Q: The target is the B12-binding N-terminal domain of dimethylamine corrinoid protein 1 from Methanosarcina acetivorans.

Target sequence: MSKEELLQELAGAVITCKKDAVLAAVEKAKGELDPSEIIEKGLAAGMNEVGVLFERGKLFLPHVMMAADAMTAGVEALKDLMPEGSASSK

Starting nanobody, numbered sequentially: EVQLVESGGGLVQPGGSLTLSCAASGSILRNYIMAWYRQAPGKKRELVAGIARSGFTDYADSVKGRFTISRDNAKNSVYLQMNSLRAEDTAVYYCAVLERAGFPFGHWGQGTLVTVSS

Backbone model:
């Protein structure tokens, strides 16, 4: 898959709130993209689109929460590959 | 790291009102949505109100017409005006921020307890 196709898959998985699809797309992308690219250009792009759709009234709050949960799972899966300097509470 | 400080909770009688406040601090590059969610003991958390950076708002059906969310973008603050409070609104209320990077939505503070009881 091209890097662009991987980024689109990452974003799409977040937009559709598919946690398992996010994790699968992250695993595919790990060997091809830096973790920062996966987060910034893939997952965050999807979450940005969720925000746009929310502003337009196309999504409801439960969808926004589920998309955020899916993105969070993807980010957590990348922690082992990143120089992480801080611990976060949930 | 974003820090969120919730305040304004308390004990109130049914039919009463409270205003919750949330101040966001730290390094926020962008946030699309600031929101309130609540969690009562033994229940799933519920996202009750959200406001986009543009000012566009949405509400859970359970609070429509009673709750109003607002924000002050200059201060990265969000407010929740709660009117006509009911016993079922009793919960710990948490402020949340959707960010471009890092963890969208989560706990950054202890929350603020709202108890609605006669």
């Amino acid at each position: 898959m091209s890097k662009e196709e991987l980024l689109q898959e990452l974003a799409g998985a977040v937009i559709t709130c598919k946690k398992d699809a996010v994790l699968a797309a992250v695993e595919k992308a790990k060997g091809e993209l830096d973790p920062s690219e996966i987060i910034e250009k893939g997952l965050a792009a999807g979450m940005n689109e969720v925000g746009v759709l929310f502003e337009r009234g196309k999504l409801f709050l439960p969808h926004v929460m589920m998309a955020a949960d899916a993105m969070t799972a993807g980010v957590e899966a990348l922690k082992d590959l990143m120089p992480e300097g801080s611990a976060s509470s949930k | 790291e974003v820090q969120l400080v919730e305040s304004g909770g308390g004990l109130v009688q049914p039919g009463g009102s409270l205003t919750l406040s949330c101040a966001a601090s730290g390094s926020i590059l962008r946030n699309y949505i600031m929101a309130w969610y609540r969690q009562a003991p033994g229940k799933k958390r519920e996202l009750v109100a959200g406001i986009a950076r543009s000012g566009f708002t949405d509400y859970a059906d359970s609070v429509k017409g009673r709750f109003t969310i607002s924000r002050d973008n200059a201060k990265n603050s969000v407010y929740l005006q709660m009117n006509s409070l009911r016993a079922e609104d009793t919960a710990v209320y948490y402020c949340a921020v959707l960010e471009r990077a890092g963890f969208p939505f989560g706990h950054w503070g202890q929350g603020t307890l709202v108890t609605v009881s006669s």

Every structure and binding effect here is computed rather than measured.

The first trial puts isoleucine in place of the binder's Asn31, which has no steady contact, and phenylalanine in place of Pro104, which grazes target Ala68 and Thr72. Is this variant preferred?

A: No, predicted binding is similar. No reliable pose emerges to explain why, and the start remains the running best.

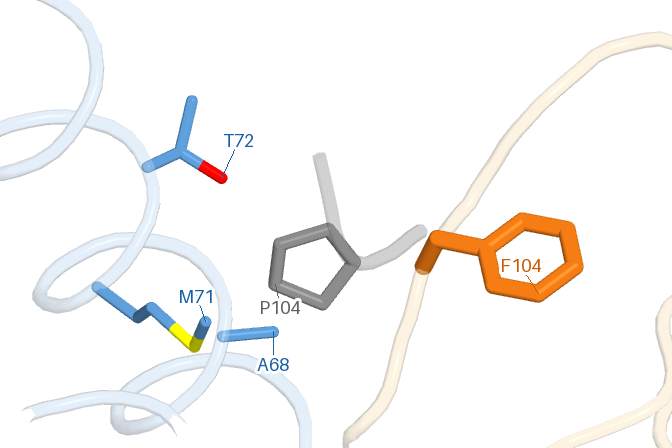
Phenylalanine (orange) in place of Pro104 (gray), with target Ala68, Met71 and Thr72 (blue). These views use one predicted model apiece and draw its polar contacts as dashes; some don't hold up in repeat predictions, and the text doesn't count them.

Q: Phenylalanine in place of Pro104, with arginine in place of non-contacting Phe105, impairs recognition. True?

A: Not true; predicted recognition holds steady. The pose is again uncertain, and neither change is kept.

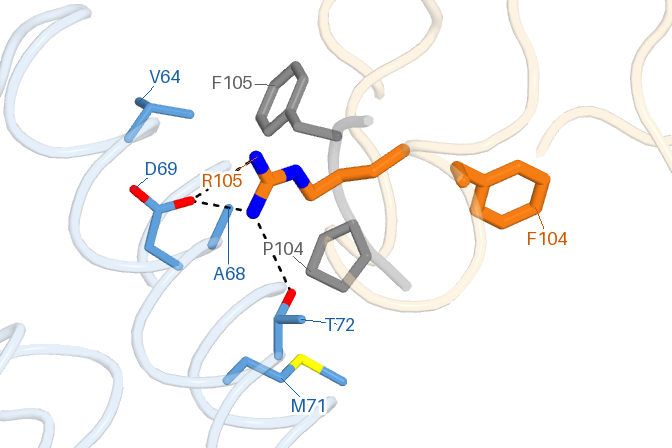
Changes to Phe104 and Arg105, with target Val64, Ala68 and Asp69.

Q: Take asparagine in place of Ser54, phenylalanine in place of both Arg100 and Pro104, and arginine in place of non-contacting Gly106. Ser54 grazes target Glu55, and Arg100 target Ala44 and Met71. Does this cost binding?

A: Probably, the prediction says, though it offers no dependable pose to interpret.

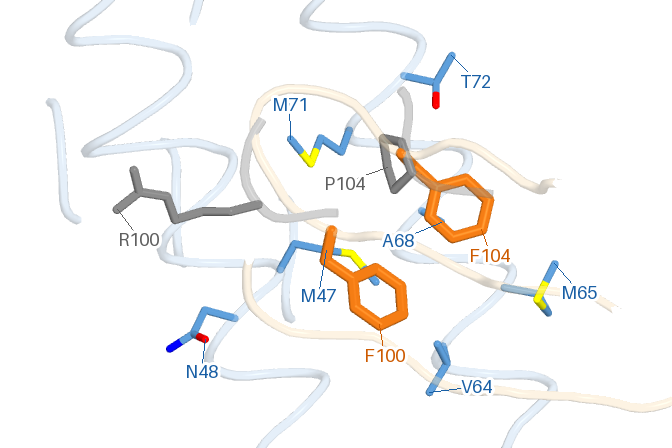
Changes to Phe100 and Phe104, with target Met47, Val64 and Ala68.

Q: Arg30 brushes target Asn48, while Ile33 rests against target Phe54 and Val64. Would glutamine in place of Arg30 and histidine in place of Ile33 mature affinity?

A: No, predicted affinity erodes. Polar histidine may suit that hydrophobic patch poorly, but the pose is unresolved and neither change is isolated.

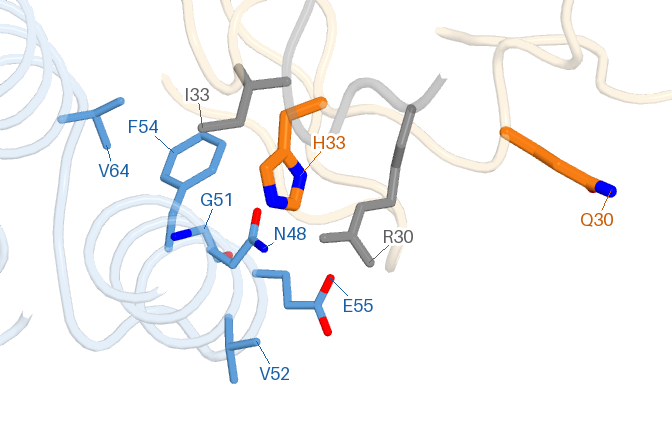
Changes to Gln30 and His33, with target Asn48, Phe54 and Val64.

Q: Is the complex more or less stable with tryptophan in place of Ile33, methionine in place of Arg100 and tyrosine in place of Phe103, which skims target Thr72?

A: Less stable, as modelled, with no trustworthy pose to explain it. The start still leads.

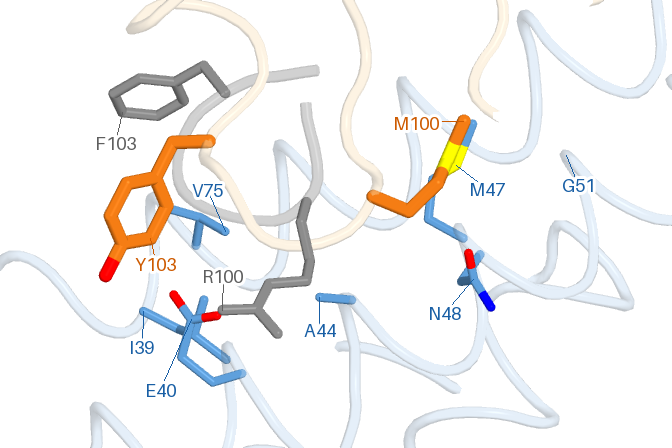
Changes to Met100 and Tyr103, with target Ile39, Ala44 and Met47.

Q: Consider isoleucine in place of Asn31, aspartate in place of Glu99, phenylalanine in place of Pro104 and arginine in place of Gly106. Of these, only Pro104 touches the target, lightly. Is this preferred?

A: Yes, it is predicted to bind better and becomes the running best. In a shifted pose, Phe104 meets target Val64 and Ala68, Phe103 target Met71, and Phe105 target Met65. Asp99 brushes target Asn48, and Ser54 hydrogen-bonds to the target's Glu55 backbone. Hydrophobic burial plausibly helps, though earlier variants carrying Phe104 show no gain.

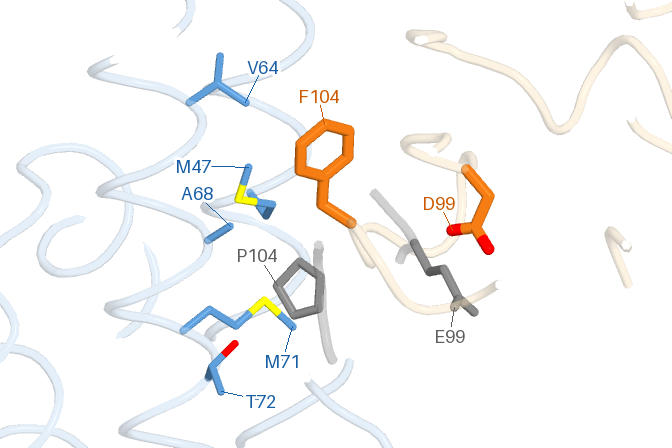
Changes to Asp99 and Phe104, with target Val64 and Ala68.

Q: Asparagine in place of Ser54, that partner of target Glu55, impairs recognition. True?

A: Probably true in the prediction, so serine stays. The hydrogen bond survives, while binder Phe105 leaves target Met65 and other contacts form, giving no clear cause.

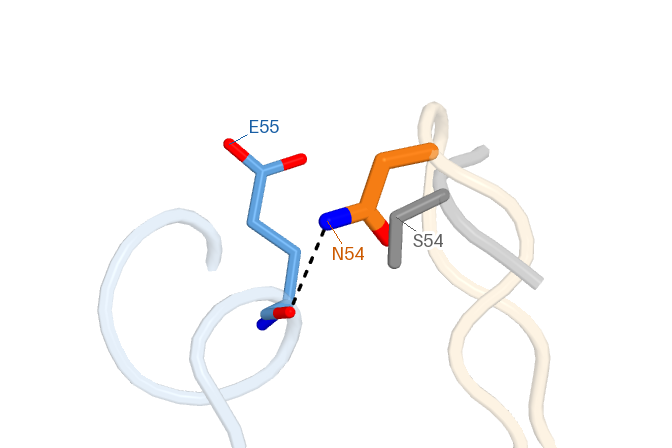
Asparagine in place of Ser54, with target Glu55.

Q: Tyr32 grazes target Asn48, Gly51 and Glu55, Arg100's backbone bonds to target Asn48, and Phe105 lies against target Met65. Do asparagine in place of Tyr32, phenylalanine in place of Arg100 and glutamine in place of Phe105 cost binding?

A: No, predicted binding improves, and all three carry forward. The pose shifts again, setting Phe100 against target Met47, Gly51 and Val64, Ile31 against target Gly51, and Ile33 against target Leu61. A ring may suit the space over this glycine, though the changes share credit.

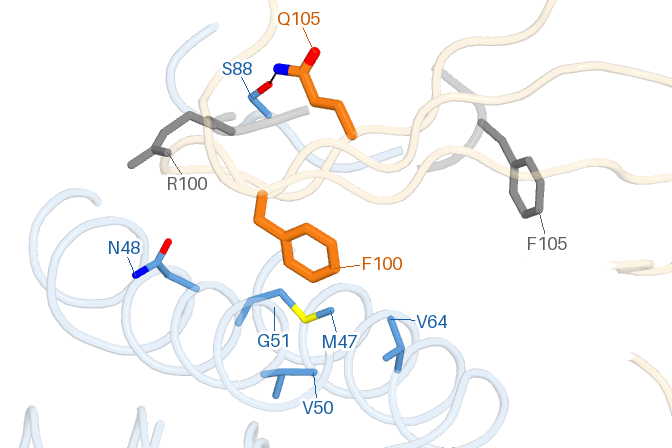
Changes to Phe100 and Gln105, old binder overlaid on the new pose, with target Met47, Gly51, Val64 and Ser88.

Q: Phe103 now contacts target Ile39, Glu40 and Ser88. Would valine in place of Phe103 mature affinity?

A: Yes, computed affinity rises, and valine is kept. It only skims target Ile39, Glu40 and Ala44, but Phe104 gains target Met71, Ile31 gains target Val52, and Phe100's backbone bonds to target Asn48. A smaller side chain may let its neighbours settle.

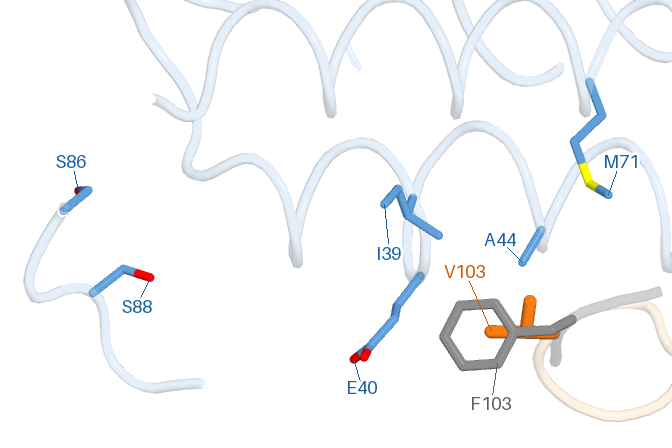
Valine in place of Phe103, with target Ile39, Glu40 and Ala44.

Q: Is the complex more or less stable with glycine in place of Ala101, which brushes target Asn48, and arginine in place of Gln105, now without steady contact?

A: More stable, as predicted, making this the running best. Gly101 still brushes target Asn48, Arg105 grazes target Lys90, and Phe100 loses its backbone bond. These contacts don't explain the gain.

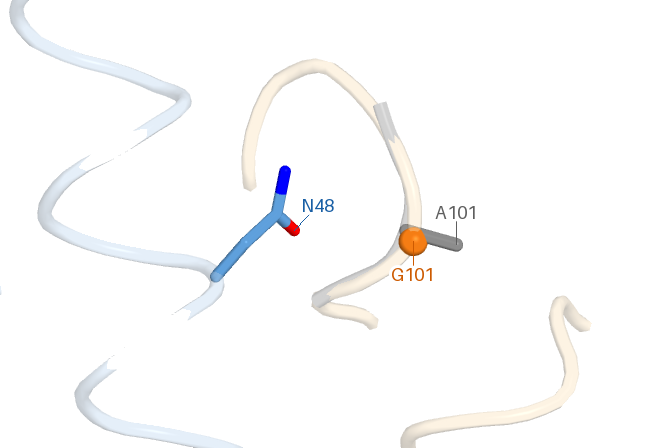
Glycine in place of Ala101, with target Asn48.

Q: Next come serine in place of Arg30, asparagine in place of Ile31, leucine in place of Phe100 and isoleucine in place of Arg105. Ile31 and Phe100 cover the area around target Gly51, while the arginines touch little or nothing. Is this preferred?

A: No, predicted binding is about equal, so the running best stands. Leu100 covers the same patch as phenylalanine, and both it and Asn31 hydrogen-bond to target Asn48. Polar gains may offset lost packing elsewhere.

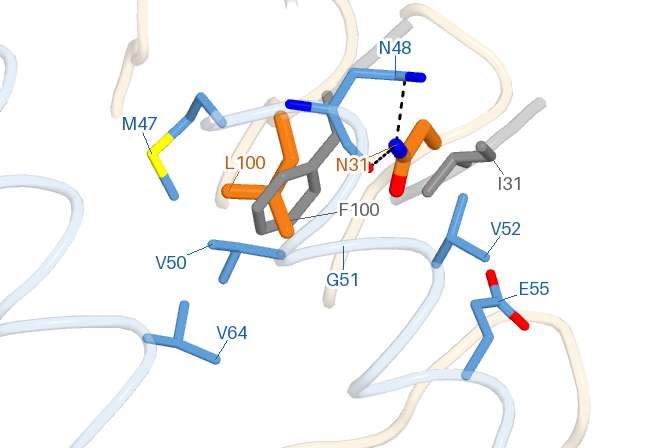
Changes to Asn31 and Leu100, with target Met47, Asn48 and Gly51.

Q: Leucine in place of Phe100, with phenylalanine in place of Val103, now against target Ile39 and Ser89, impairs recognition. True?

A: True, predicted recognition suffers. Phe103 reaches target Met71 and Val75, but Phe104 loses target Met47 and Met71, and Leu100 also misses that Met47. The added ring may compete with its neighbour.

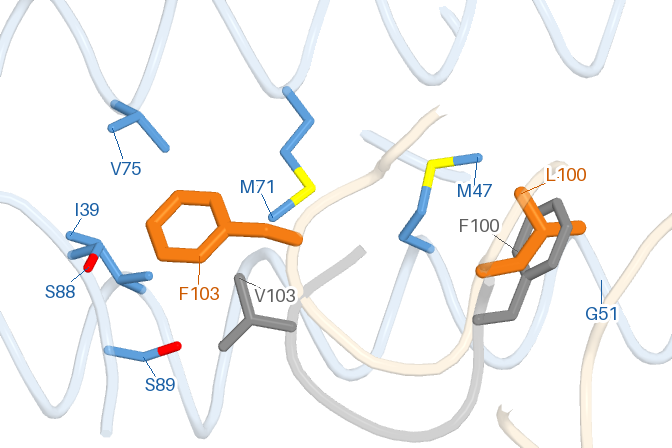
Changes to Leu100 and Phe103, with target Ile39, Met47 and Met71.

Q: Arg106 lightly touches target Met65, Asp69 and Lys90. True or false: glycine in place of Arg106, with leucine in place of Phe100, costs binding.

A: True, and the predicted loss is large. Gly106 has no steady contact, and Phe104 again loses both target methionines. Since Leu100 is tolerated in another combination, arginine may matter, perhaps by attracting target Asp69 or restraining the loop.

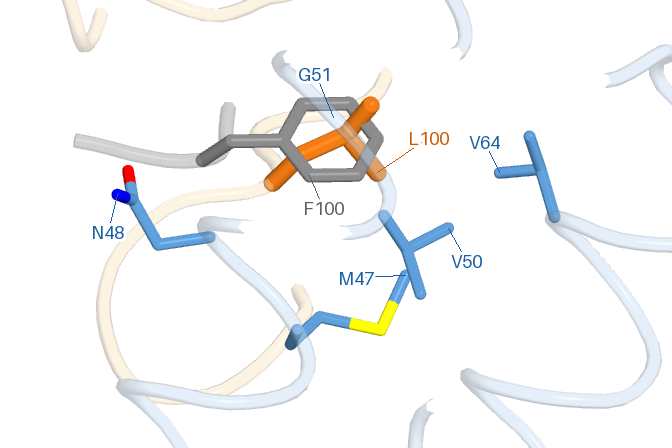
Leucine in place of Phe100, with target Met47, Gly51 and Val64.

Q: Starting from the same contacts, would asparagine in place of Ile31, leucine in place of Phe100, phenylalanine in place of Val103 and isoleucine in place of Arg105 mature affinity?

A: No, expected affinity falls. Asn31 and Leu100 bond to target Asn48, but Phe103 takes up target Met71 while Phe104 loses it, again suggesting too much bulk at 103.

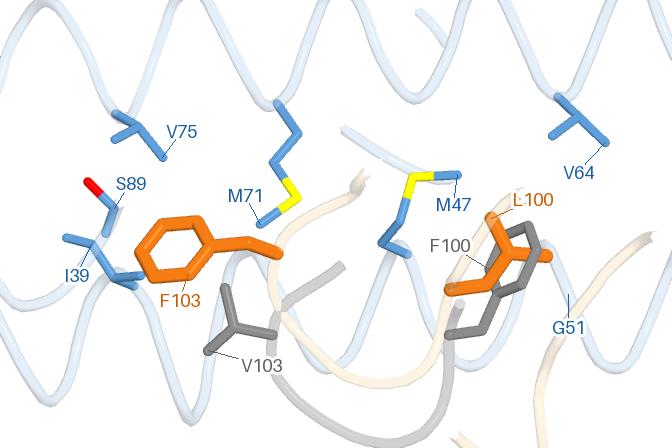
Changes to Leu100 and Phe103, with target Ile39, Gly51 and Met71.

Q: Phe104 nestles against target Met47, Ala68 and Met71. Is the complex more or less stable with histidine in place of Phe104 and tryptophan in place of non-contacting His107?

A: Far less stable, in the model. His104 keeps target Ala68 and Met71 but loses Met47, and Trp107 meets target Lys90. A polar ring probably suits this greasy patch poorly, though tryptophan may share the blame.

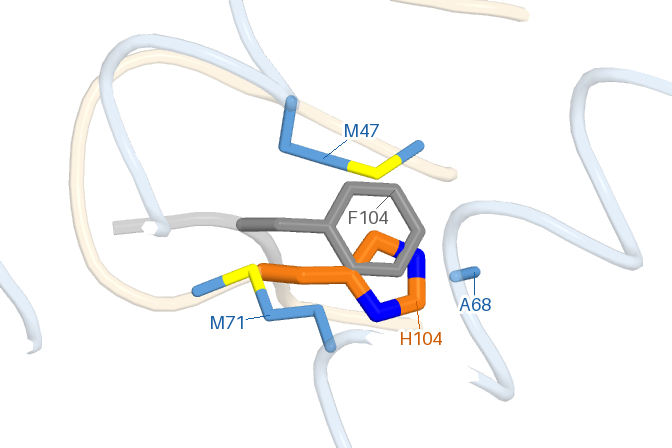
Histidine in place of Phe104, with target Met47, Ala68 and Met71.

Q: Ala52 sits against target Phe54 and Glu55. Is a variant preferred with histidine in place of each of Ala52, Ser54 and Phe100, and glutamate in place of Arg106?

A: No, the running best is predicted to bind far better. Without a reliable pose, crowding at binder position 52 and repulsion from target Asp69 are only guesses.

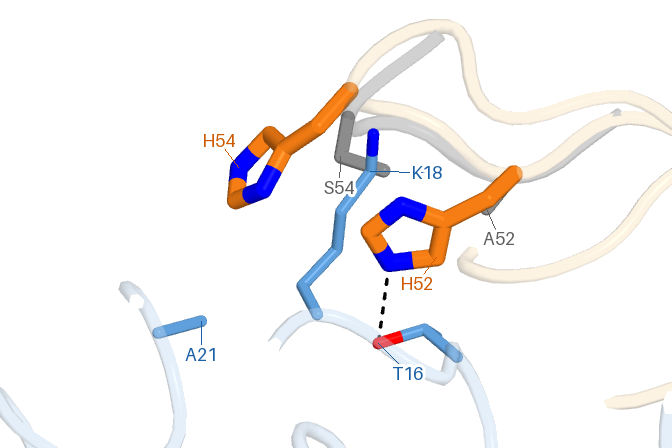
Changes to His52 and His54, old binder overlaid on the new pose, with target Thr16, Lys18 and Ala21.

Q: Serine in place of non-contacting Leu29, with asparagine in place of Ser54, still bonded to target Glu55, impairs recognition. True?

A: Not true; predicted recognition improves, and both are kept. Asn54 preserves the bond, Ser29 makes no steady contact, and Phe100 gains target Val50 and a backbone bond to target Asn48. Asparagine alone is probably unfavorable in the earlier trial, so the gain may depend on Ser29 or the intervening changes.

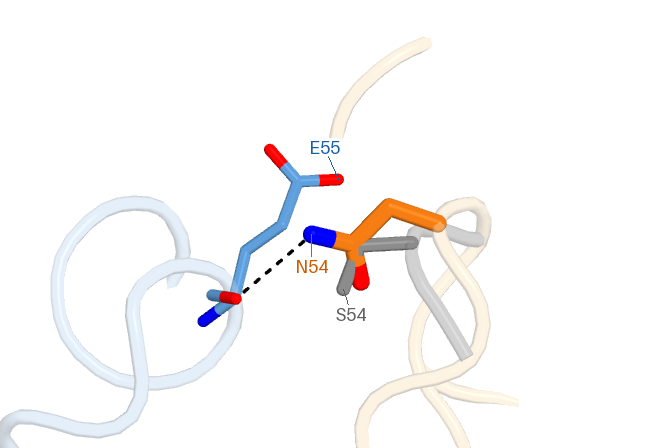
Asparagine in place of Ser54, with target Glu55.

Q: Ile31, Phe100, Val103 and Phe104 cover hydrophobic surface including target Val52, Met47, Ile39 and Met71. Do asparagine in place of Ile31, glycine in place of Phe100, phenylalanine in place of Val103 and proline in place of Phe104 cost binding?

A: Yes, predicted binding drops sharply. The pose shifts, Gly100 retains only its backbone bond, and Pro104 lies against target Ile39 and Met71. Removing both rings from target Met47 is a likely contributor.

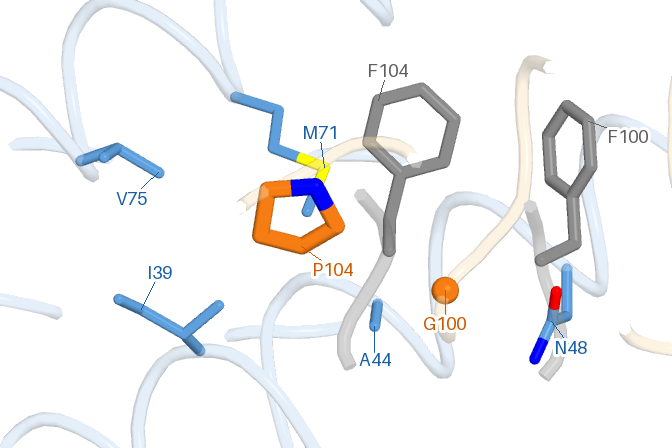
Changes to Gly100 and Pro104, old binder overlaid on the new pose, with target Ile39, Asn48 and Met71.

Q: Would leucine in place of Gly102, which grazes target Ala44, mature affinity?

A: No, modelled affinity erodes. Leu102 presses against target Glu40, and Val103 loses target Ile39. A greasy side chain beside a carboxylate may be a poor trade, or the loop may need glycine's flexibility.

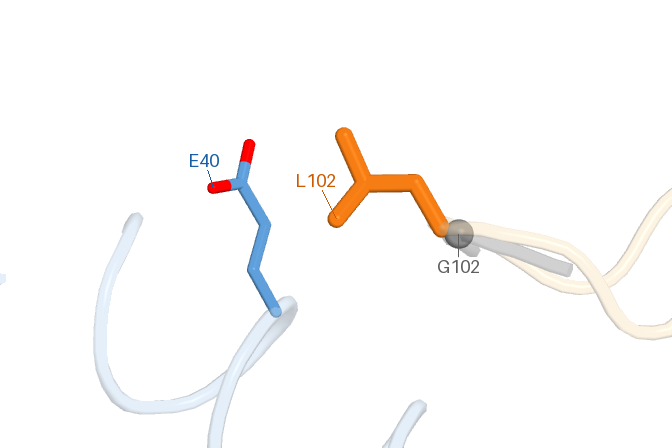
Leucine in place of Gly102, with target Glu40.

Q: Which design is best overall?

A: The one that adds Ser29 and Asn54, predicted to bind far better than the start, with a confidently modelled interface: EVQLVESGGGLVQPGGSLTLSCAASGSISRINIMAWYRQAPGKKRELVAGIARNGFTDYADSVKGRFTISRDNAKNSVYLQMNSLRAEDTAVYYCAVLDFGGVFRRHWGQGTLVTVSS

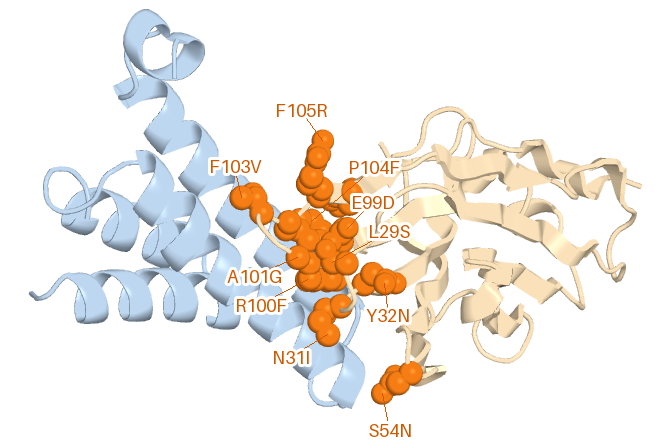
The final complex, target pale blue and binder pale orange, with side chains differing from the start as orange spheres.

Q: What does this target want from a binder?

A: The predictions favor hydrophobic coverage of its helices: Phe100 over target Met47, Val50, Gly51 and Val64, Phe104 over target Met47, Ala68 and Met71, and Ile31 over target Gly51 and Val52. Binder Ile33, Leu47, Ala52 and Phe56 cover the patch around target Phe54 and Leu61, while polar Asn54 and Asp58 bond to the target backbone at Glu55 and Leu61.

On the binder, they also favor glycine at 102, compact valine at 103 and probably arginine at 106. They disfavor bulk at 102 and 103 and, judging only from combined changes, histidine or tryptophan at 33 and polar or very small residues at 100 and 104.